# Fitting an antibody to a DUF2383 protein

The target was a DUF2383 domain-containing protein from Alphaproteobacteria. The site in question combined several helical stretches with a neighboring loop, and the binder was an antibody Fv.

Target sequence: MSTDSTISTLNGLIKTTLDSMKGFKDAAEDAESTQFSTMFADFARERSEVATALQAEVRRLGGNPEDDSSFLAAAHRSFMDLKAAFTGKDDKAIIQEVERGEDYIKGKFQAALNDDDLDPSSRTVVERAFQSVEAGHDRASALKHSMP

Starting antibody: VH: QVQLTESGPGLVAPSQSLSITCTVSGFSPTSYEDHWVRQPPGKGLEWLVVINYDDNTQYNSALKSRLSISKDNSKSQVFLKMNSLQTDDTAMYYCARYNFKMYWGQGTTLTVSS VL: DIELTQSPATLSVTPGDSVSLSCRASQSVDIDLHWYQQKSHESPRLLIKYATQLESGIPSRFSGSGSGTDFTLSINSVETEDFGMYFCQQIYTDVFTFGGGTKLEIK

Here is the predicted structure of the unmutated complex.
Amino acid sequence: MSTDSTISTLNGLIKTTLDSMKGFKDAAEDAESTQFSTMFADFARERSEVATALQAEVRRLGGNPEDDSSFLAAAHRSFMDLKAAFTGKDDKAIIQEVERGEDYIKGKFQAALNDDDLDPSSRTVVERAFQSVEAGHDRASALKHSMP
Amino acid sequence: QVQLTESGPGLVAPSQSLSITCTVSGFSPTSYEDHWVRQPPGKGLEWLVVINYDDNTQYNSALKSRLSISKDNSKSQVFLKMNSLQTDDTAMYYCARYNFKMYWGQGTTLTVSS
Amino acid sequence: DIELTQSPATLSVTPGDSVSLSCRASQSVDIDLHWYQQKSHESPRLLIKYATQLESGIPSRFSGSGSGTDFTLSINSVETEDFGMYFCQQIYTDVFTFGGGTKLEIK
């Protein structure tokens, strides 16, 4: 198992998680509906906690963790700017964009967990982070399917 | 619909400079990257440069000394400049916007010939 | 920079054949790989996003697989409209890179 390979994988997940967090934070600030603003703020907080846990693991391994000052922290890799999805007050379009972003981040975590080179102790950290991501994905999917 | 349109000089003499403008319409998101990519006749795609929504830039390292990118958000325009053109800079030049996927322009042909 | 190596360089087939095109990255790009088709004098046409996701409007005979360093584009029962260039693109880093392409041509 290569420590450098594990650090690279963890930093990839951190970038994706920070992009998700920024997208939800911006959406929470711009949303007019209290329901959506609260939901987006909760997602942003959960993603911040996941990023913090992954950053701590990179530091434990002696690496330099990605943070929100990175060029790659642009929301375009995980989430679109959700502000545009509010046009016409189409709640279903908003949730579809949220679910699309959640599909991407879930896929990134699944790929990391399928990586045979991932260090076993770091795998435990990633598995716990994935539970949070998967729960968020399931909430977005359930909301989408409950809409008329 | 998202539309990217390149506008450039078409024919340029060697040693001169290239300036191409990309105009973007129909794009609502505010988080995106703008890229320039070229394709010499009969050859593959070569990535040139990116500018992020935060104005951070990255350049193809082999071409960095000759390239610059800038933008004017009020006009939805992205600009490519390339100096010291040679005949092997002859190519189709594309602008492209990346936000979750790549939206390509139709391209504009540059021929570098005396 | 992350190099993408496509193989074969040229693939000659008869319509109705099924084919697989390979893209190999010099280091892991996770799932951050797109596949494009390009016909003469046209802009690239997106086929597959993020290694496996079929783009809207693309026929289901196209599929993508792989993650990390090894990626495959599959075309089940090639049609005459499928002949042209195919290339992969990584979007893992800010410095996007493209494969050299595979030409799919009629036998």
């Amino acid at each position: 198992m290569s420590t450098d390979s594990t650090i690279s994988t963890l930093n990839g997940l951190i970038k994706t998680t920070l992009d998700s967090m920024k997208g939800f934070k911006d959406a929470a600030e711009d949303a007019e509906s209290t329901q959506f603003s609260t939901m987006f703020a909760d997602f942003a907080r959960e993603r911040s906690e996941v990023a913090t846990a992954l950053q701590a693991e990179v530091r434990r391994l002696g690496g330099n963790p990605e943070d929100d000052s990175s060029f790659l922290a642009a929301a375009h890799r995980s989430f679109m700017d959700l502000k545009a999805a509010f046009t016409g007050k189409d709640d279903k379009a908003i949730i579809q964009e949220v679910e699309r972003g959640e599909d991407y981040i879930k896929g990134k975590f699944q790929a990391a967990l399928n990586d045979d080179d991932l260090d076993p102790s770091s795998r435990t950290v990633v598995e716990r982070a994935f539970q949070s991501v998967e729960a968020g994905h399931d909430r977005a999917s359930a909301l989408k399917h409950s809409m008329p | 619909q998202v539309q990217l349109t390149e506008s450039g000089p078409g024919l340029v003499a060697p040693s001169q400079s290239l300036s191409i403008t990309c105009t973007v319409s129909g794009f609502s998101p505010t988080s995106y990257e703008d890229h320039w990519v070229r394709q010499p006749p009969g050859k593959g795609l070569e990535w040139l440069v990116v500018i992020n929504y935060d104005d951070n830039t990255q350049y193809n390292s082999a071409l960095k000394s000759r390239l610059s990118i800038s933008k004017d958000n009020s006009k939805s325009q992205v600009f490519l400049k390339m100096n010291s053109l040679q005949t092997d800079d002859t190519a189709m030049y594309y602008c492209a916007r990346y936000n979750f996927k790549m939206y390509w322009g139709q391209g504009t042909t540059l021929t570098v010939s005396s | 920079d992350i190099e993408l190596t496509q193989s074969p360089a040229t693939l000659s087939v008869t319509p109705g054949d099924s084919v697989s095109l390979s893209c190999r990255a010099s280091q892991s790009v996770d799932i951050d790989l797109h596949w494009y088709q390009q016909k003469s004098h046209e802009s690239p046409r997106l086929l597959i996003k993020y290694a496996t996701q079929l783009e809207s409007g693309i026929p289901s005979r196209f599929s993508g697989s792989g993650s990390g360093t090894d990626f495959t584009l599959s075309i089940n029962s090639v049609e005459t409209e499928d002949f042209g260039m195919y290339f992969c693109q990584q979007i893992y880093t800010d410095v996007f890179t493209f494969g050299g392409g595979t030409k799919l041509e009629i036998k």

Nothing here was measured: all structures and binding outcomes were computed. Each round made replacements in the parent, the best design so far. Antibody residues carry H: or L: for the heavy or light chain and are numbered sequentially along each, while target residues have no prefix.

## The binding loops of both chains

Round 1 tried L:D94L in CDR-L3, which lowered affinity in silico. Neither this variant nor the starting antibody could be placed reliably on the target, so contacts could not explain why leucine fared worse than aspartate.

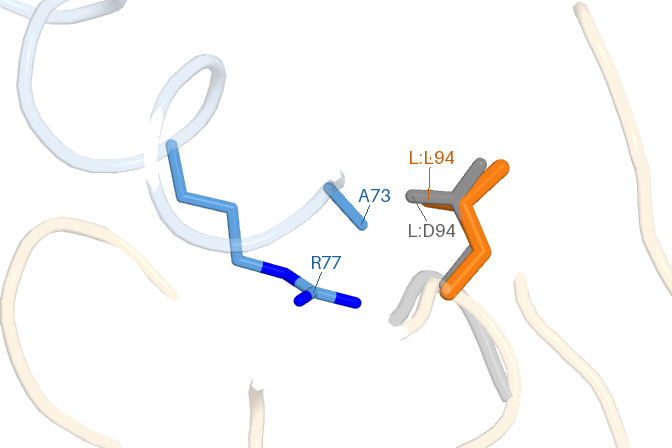
L:D94L near A73 and R77, with the old binder laid onto the new pose, the old side chain gray, the new one orange and target residues blue. These views use one predicted model apiece and draw its polar contacts as dashes; a bond that most other predictions lack is treated as absent in the text.

In round 2, the binder bearing H:E33D, H:Q58H and L:D30L was predicted to far outperform the parent, and it took over that role. A well-defined pose appeared, with L:L30 in CDR-L1 nestled against K108, A111 and A112. Two alanines and a lysine's hydrocarbon stem make a natural surface for leucine. H:D33 only grazed A75, as H:H58 did A74, but no single replacement could be given the credit.

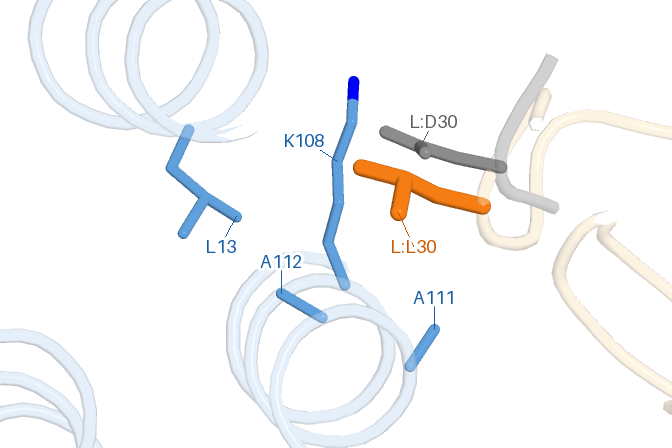
L:D30L with L13, K108, A111 and A112.

For round 3's H:S28A, H:N99A and H:F100Y, the modelled association was on par with the parent, which was kept. Position H:28 lost a faint contact with A84, and H:99 brushed H76 instead of D81 and R100. In CDR-H3, the ring at H:100 left R100 for H76, F79, M80 and D81, while its backbone hydrogen-bonded to that of H76. L:Y92 reached G12, but L:D32 stopped resting against Y104, so gains and losses may have cancelled.

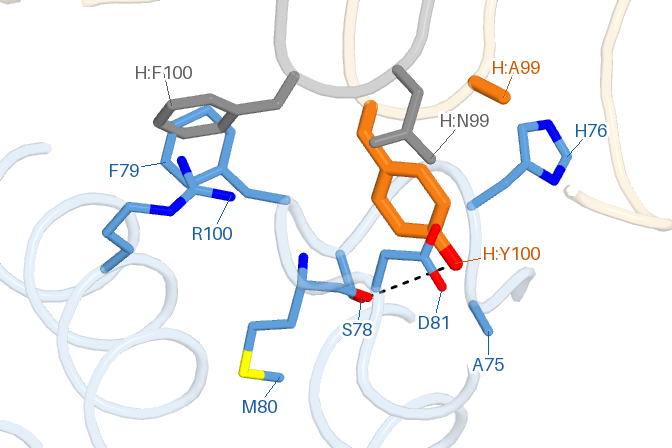
H:F100Y and H:N99A with H76, F79, M80, D81 and R100.

Round 4 made L:T93H, and computed affinity matched the parent's. Neither side chain held a lasting contact with the target, which probably explained the indifference. Threonine stayed.

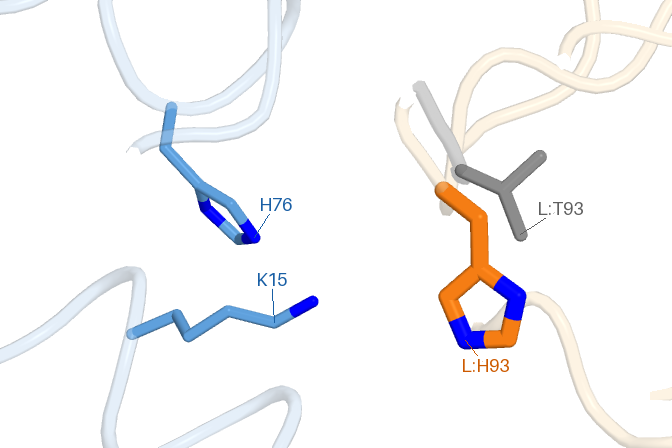
L:T93H with K15 and H76.

## Around Y104, K108 and K15

With round 5's L:D32N, L:Y50E and L:Y92G in place, the antibody was expected to bind far worse. In the parent, L:D32 lay against Y104, hydrogen-bonded to it and formed a salt bridge with K108. L:Y50 also leaned on Y104, and L:Y92 on K108. The variant had no dependable pose, plausibly because that charge pair and both rings vanished together.

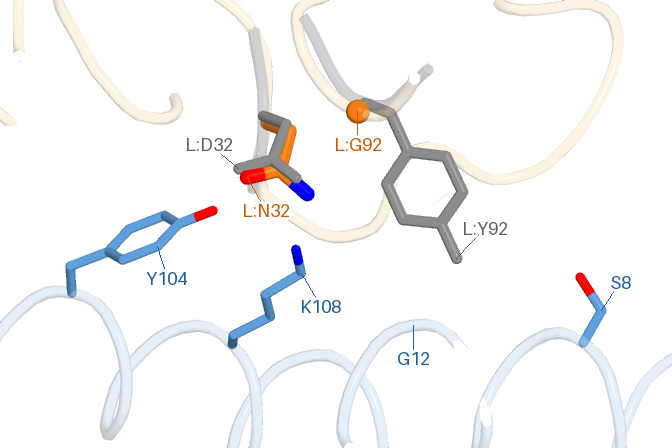
L:D32N and L:Y92G laid onto the parent's pose, with S8, G12, Y104 and K108.

When round 6 put in H:S31W, H:N52L and L:D94S, predicted affinity fell sharply. H:S31 and H:N52 had only skimmed D81 and A74, respectively, whereas L:D94 had formed a salt bridge with K15. The pose became uncertain again, perhaps through the lost bridge or the bulky tryptophan.

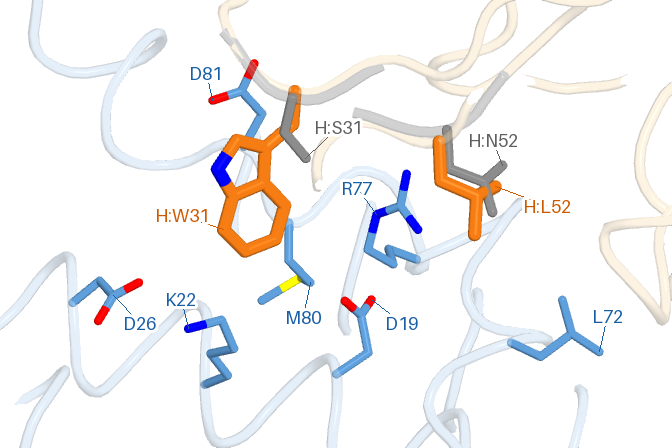
H:S31W and H:N52L with target residues including L72, R77, M80 and D81.

Round 7 combined H:Y53E, H:N99T and L:D32Q, which greatly lowered affinity in silico. Position H:53 traded packing against A73 for glancing contacts, and H:T99 just reached H76. L:Q32 touched Y104 and F79 but made neither the hydrogen bond nor the salt bridge of aspartate. The antibody shifted, gaining contacts at H76 while L:L30 left K108 and H:F100 left R100. Losing the charge at L:32 was a likely contributor.

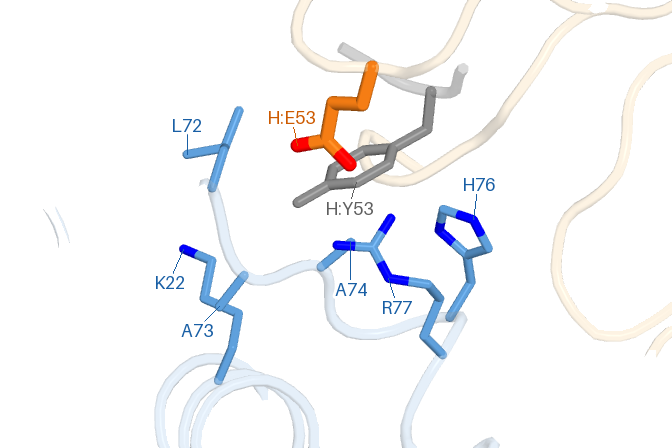
H:Y53E with L72, A73, A74, H76 and R77.

In round 8, the binder bearing H:H58F, L:I91Y and L:D94Y was predicted to underperform the parent by a wide margin. H:58 remained peripheral. L:Y91 met A75 and H76, where isoleucine had made no stable contact, and L:Y94 lay on A74 and A75 instead of pairing with K15. The added packing apparently could not repay that salt bridge and other contacts lost at A73 and K108.

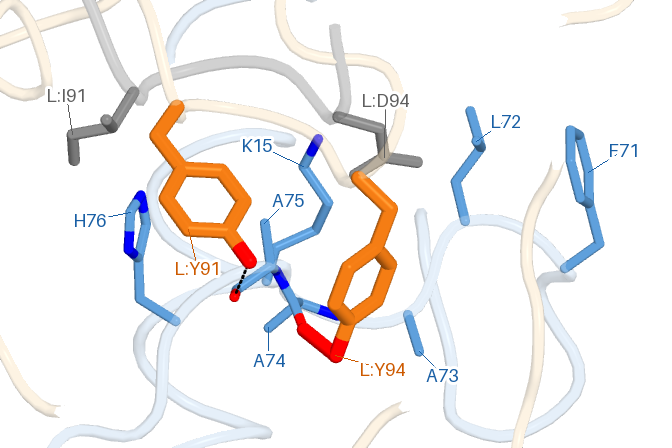
L:D94Y and L:I91Y with K15 and the loop from F71 to H76.

For round 9's lone L:D32Y, the modelled association was strongly disfavored. No reliable pose remained. This isolated position L:32 and suggested that a small acid could serve both Y104 and K108 in a way that a large, neutral ring could not.

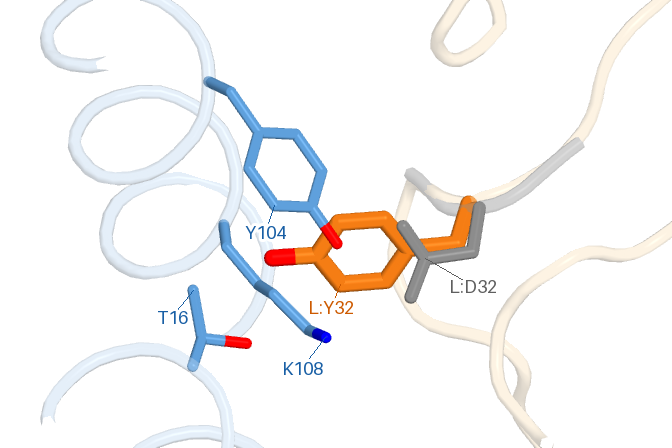
L:D32Y laid onto the parent's pose, with T16, Y104 and K108.

## The heavy-chain loops and CDR-L1

Round 10 tested H:F100Y alone, and computed affinity matched the parent's. Tyrosine kept phenylalanine's contact with R100 and added hydrogen bonds to E97 and the backbone of S78, F79 and M80. Such bonds replace ones to water, which may be why they brought no net benefit. Phenylalanine stayed.

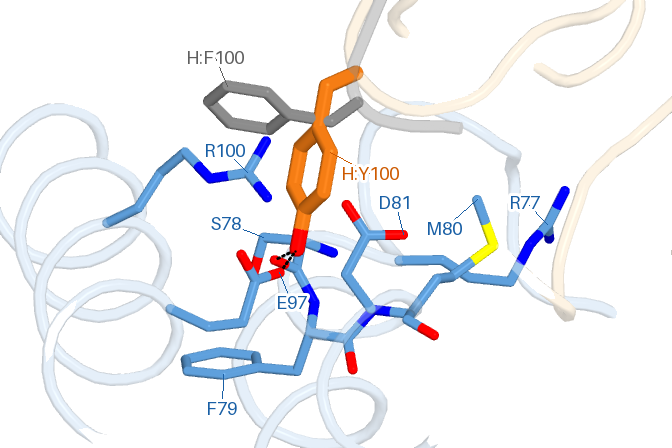
H:F100Y with S78, F79, M80, D81, E97 and R100.

With round 11's H:D54E in place, the antibody was expected to bind better, and it became the parent. Aspartate had sat against A73, while the longer glutamate merely brushed L72. That hardly explained the gain, which may have arisen across the interface, where L:Q27 now hydrogen-bonded to S8 and L:Y92 settled on G12.

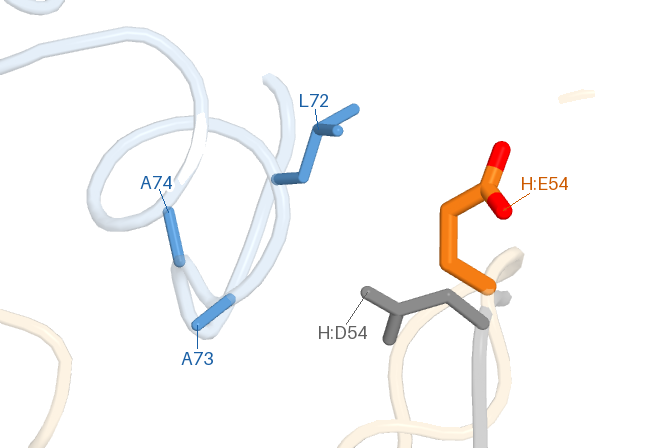
H:D54E with L72, A73 and A74.

When round 12 introduced H:P29L, H:T30V and L:D32N, predicted affinity dropped steeply. H:P29 had made no lasting contact, but H:T30 had hydrogen-bonded to D81, which valine's side chain cannot do. Asparagine kept the size of L:D32 without the charge that paired with K108. The variant could not be placed reliably, consistent with a need for that acid, though the heavy-chain replacements may have contributed.

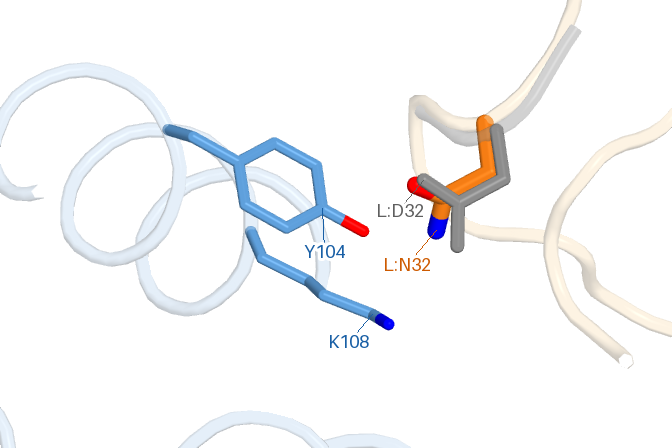
L:D32N laid onto the parent's pose, with Y104 and K108.

## CDR-L3 beside S8 and G12

Round 13 made L:Y92N, which reduced affinity in silico. Tyrosine had covered G12 and K108 and hydrogen-bonded to the backbone of S8. Asparagine offered only a backbone hydrogen bond with H76, and was probably too small to cover the same surface.

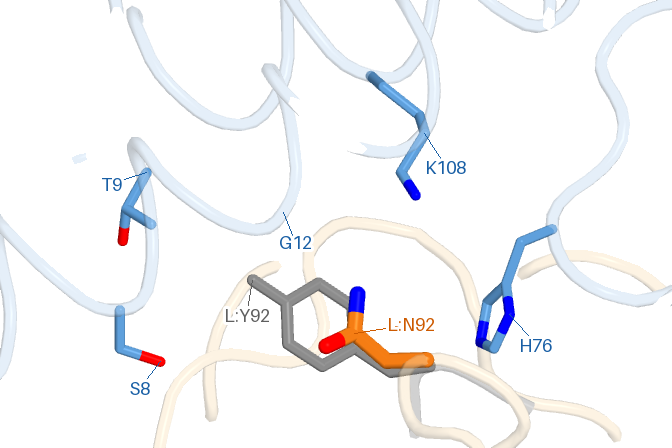
L:Y92N with S8, T9, G12, H76 and K108.

In round 14, the binder bearing L:Y92F outperformed the parent in the predictions and replaced it. Phenylalanine gave up the S8 hydrogen bond and the K108 contact to lie against S8 and G12. Glycine leaves a helix surface open to a flat ring, so the ring seemed to matter more than the hydroxyl. Elsewhere, H:D33 engaged A74 as L:D94 left it, and H:N52 met F71.

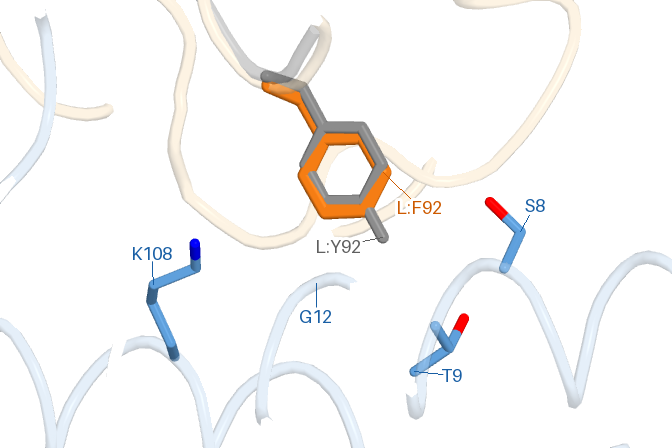
L:Y92F with S8, T9, G12 and K108.

## The target loop around R77

For round 15's H:Y53E, the modelled association was on par with the parent, so tyrosine stayed. Its packing and hydrogen bond with R77 gave way to a salt bridge with the same arginine, while H:Y98 slipped off A75. The exchange appeared to be roughly even.

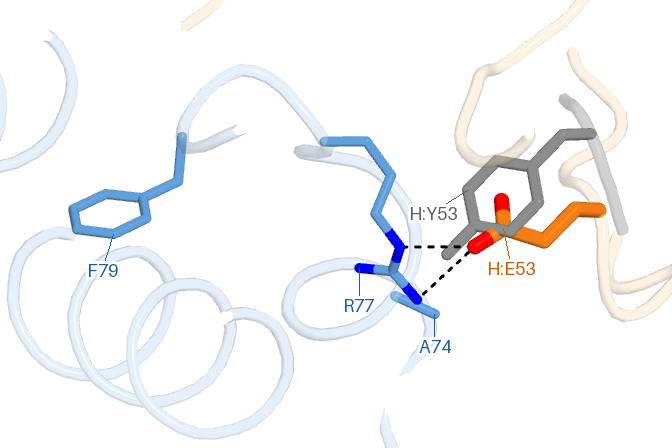
H:Y53E with A74, R77 and F79.

Round 16 brought H:H58A, H:Y98W and H:N99T, and computed affinity was again about level. H:A58 grazed F71 where histidine had made no steady contact, H:W98 lost tyrosine's hold on A75, and H:T99 skimmed S78 instead of M80 and D81. The pose moved, releasing hydrogen bonds to A74 and H76. The contacts did not explain why this cost so little, and the parent was retained.

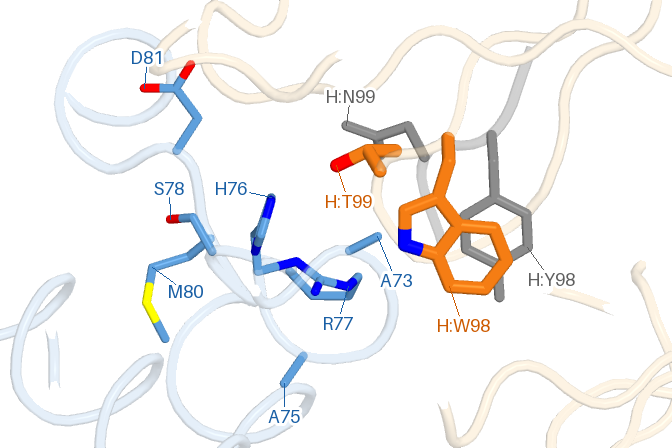
H:Y98W and H:N99T with A75, H76, S78, M80 and D81.

## The interface as a whole

The best design came from round 14 and carried H:E33D, H:D54E, H:Q58H, L:D30L and L:Y92F. It was predicted to bind far better than the starting antibody, in a confidently modelled pose.

Final antibody: VH: QVQLTESGPGLVAPSQSLSITCTVSGFSPTSYDDHWVRQPPGKGLEWLVVINYEDNTHYNSALKSRLSISKDNSKSQVFLKMNSLQTDDTAMYYCARYNFKMYWGQGTTLTVSS VL: DIELTQSPATLSVTPGDSVSLSCRASQSVLIDLHWYQQKSHESPRLLIKYATQLESGIPSRFSGSGSGTDFTLSINSVETEDFGMYFCQQIFTDVFTFGGGTKLEIK

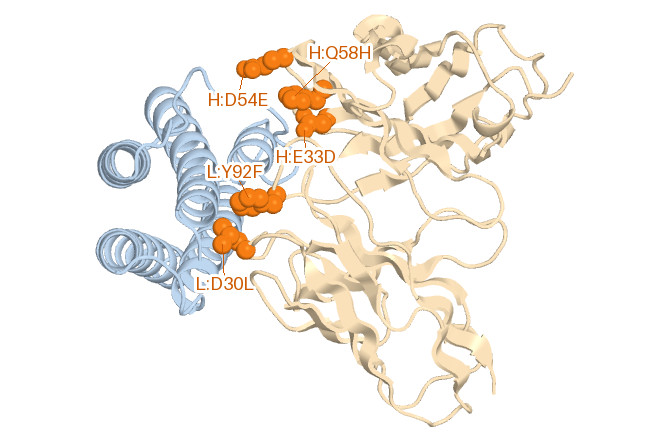
The final complex, with the target pale blue, the antibody pale orange and side chains that differ from the start as orange spheres.

The predictions favored a light chain fitted to the target's helices. The clearest preferences were for aspartate at L:32, facing Y104 and K108, and an aromatic ring at L:92, preferably phenylalanine, over S8 and G12. Leucine at L:30 against A111 and A112, and aspartate at L:94 opposite K15, also appeared favorable, though that evidence came mostly from combined replacements.

The heavy chain, lying along the target's loop, seemed more tolerant. Glutamate was preferred to aspartate at H:54, while H:53 accepted tyrosine or glutamate and H:100 phenylalanine or tyrosine. The predictions argued against neutralizing L:D32 or L:D94, shrinking L:92, or assuming that extra hydrogen bonds would mean tighter binding.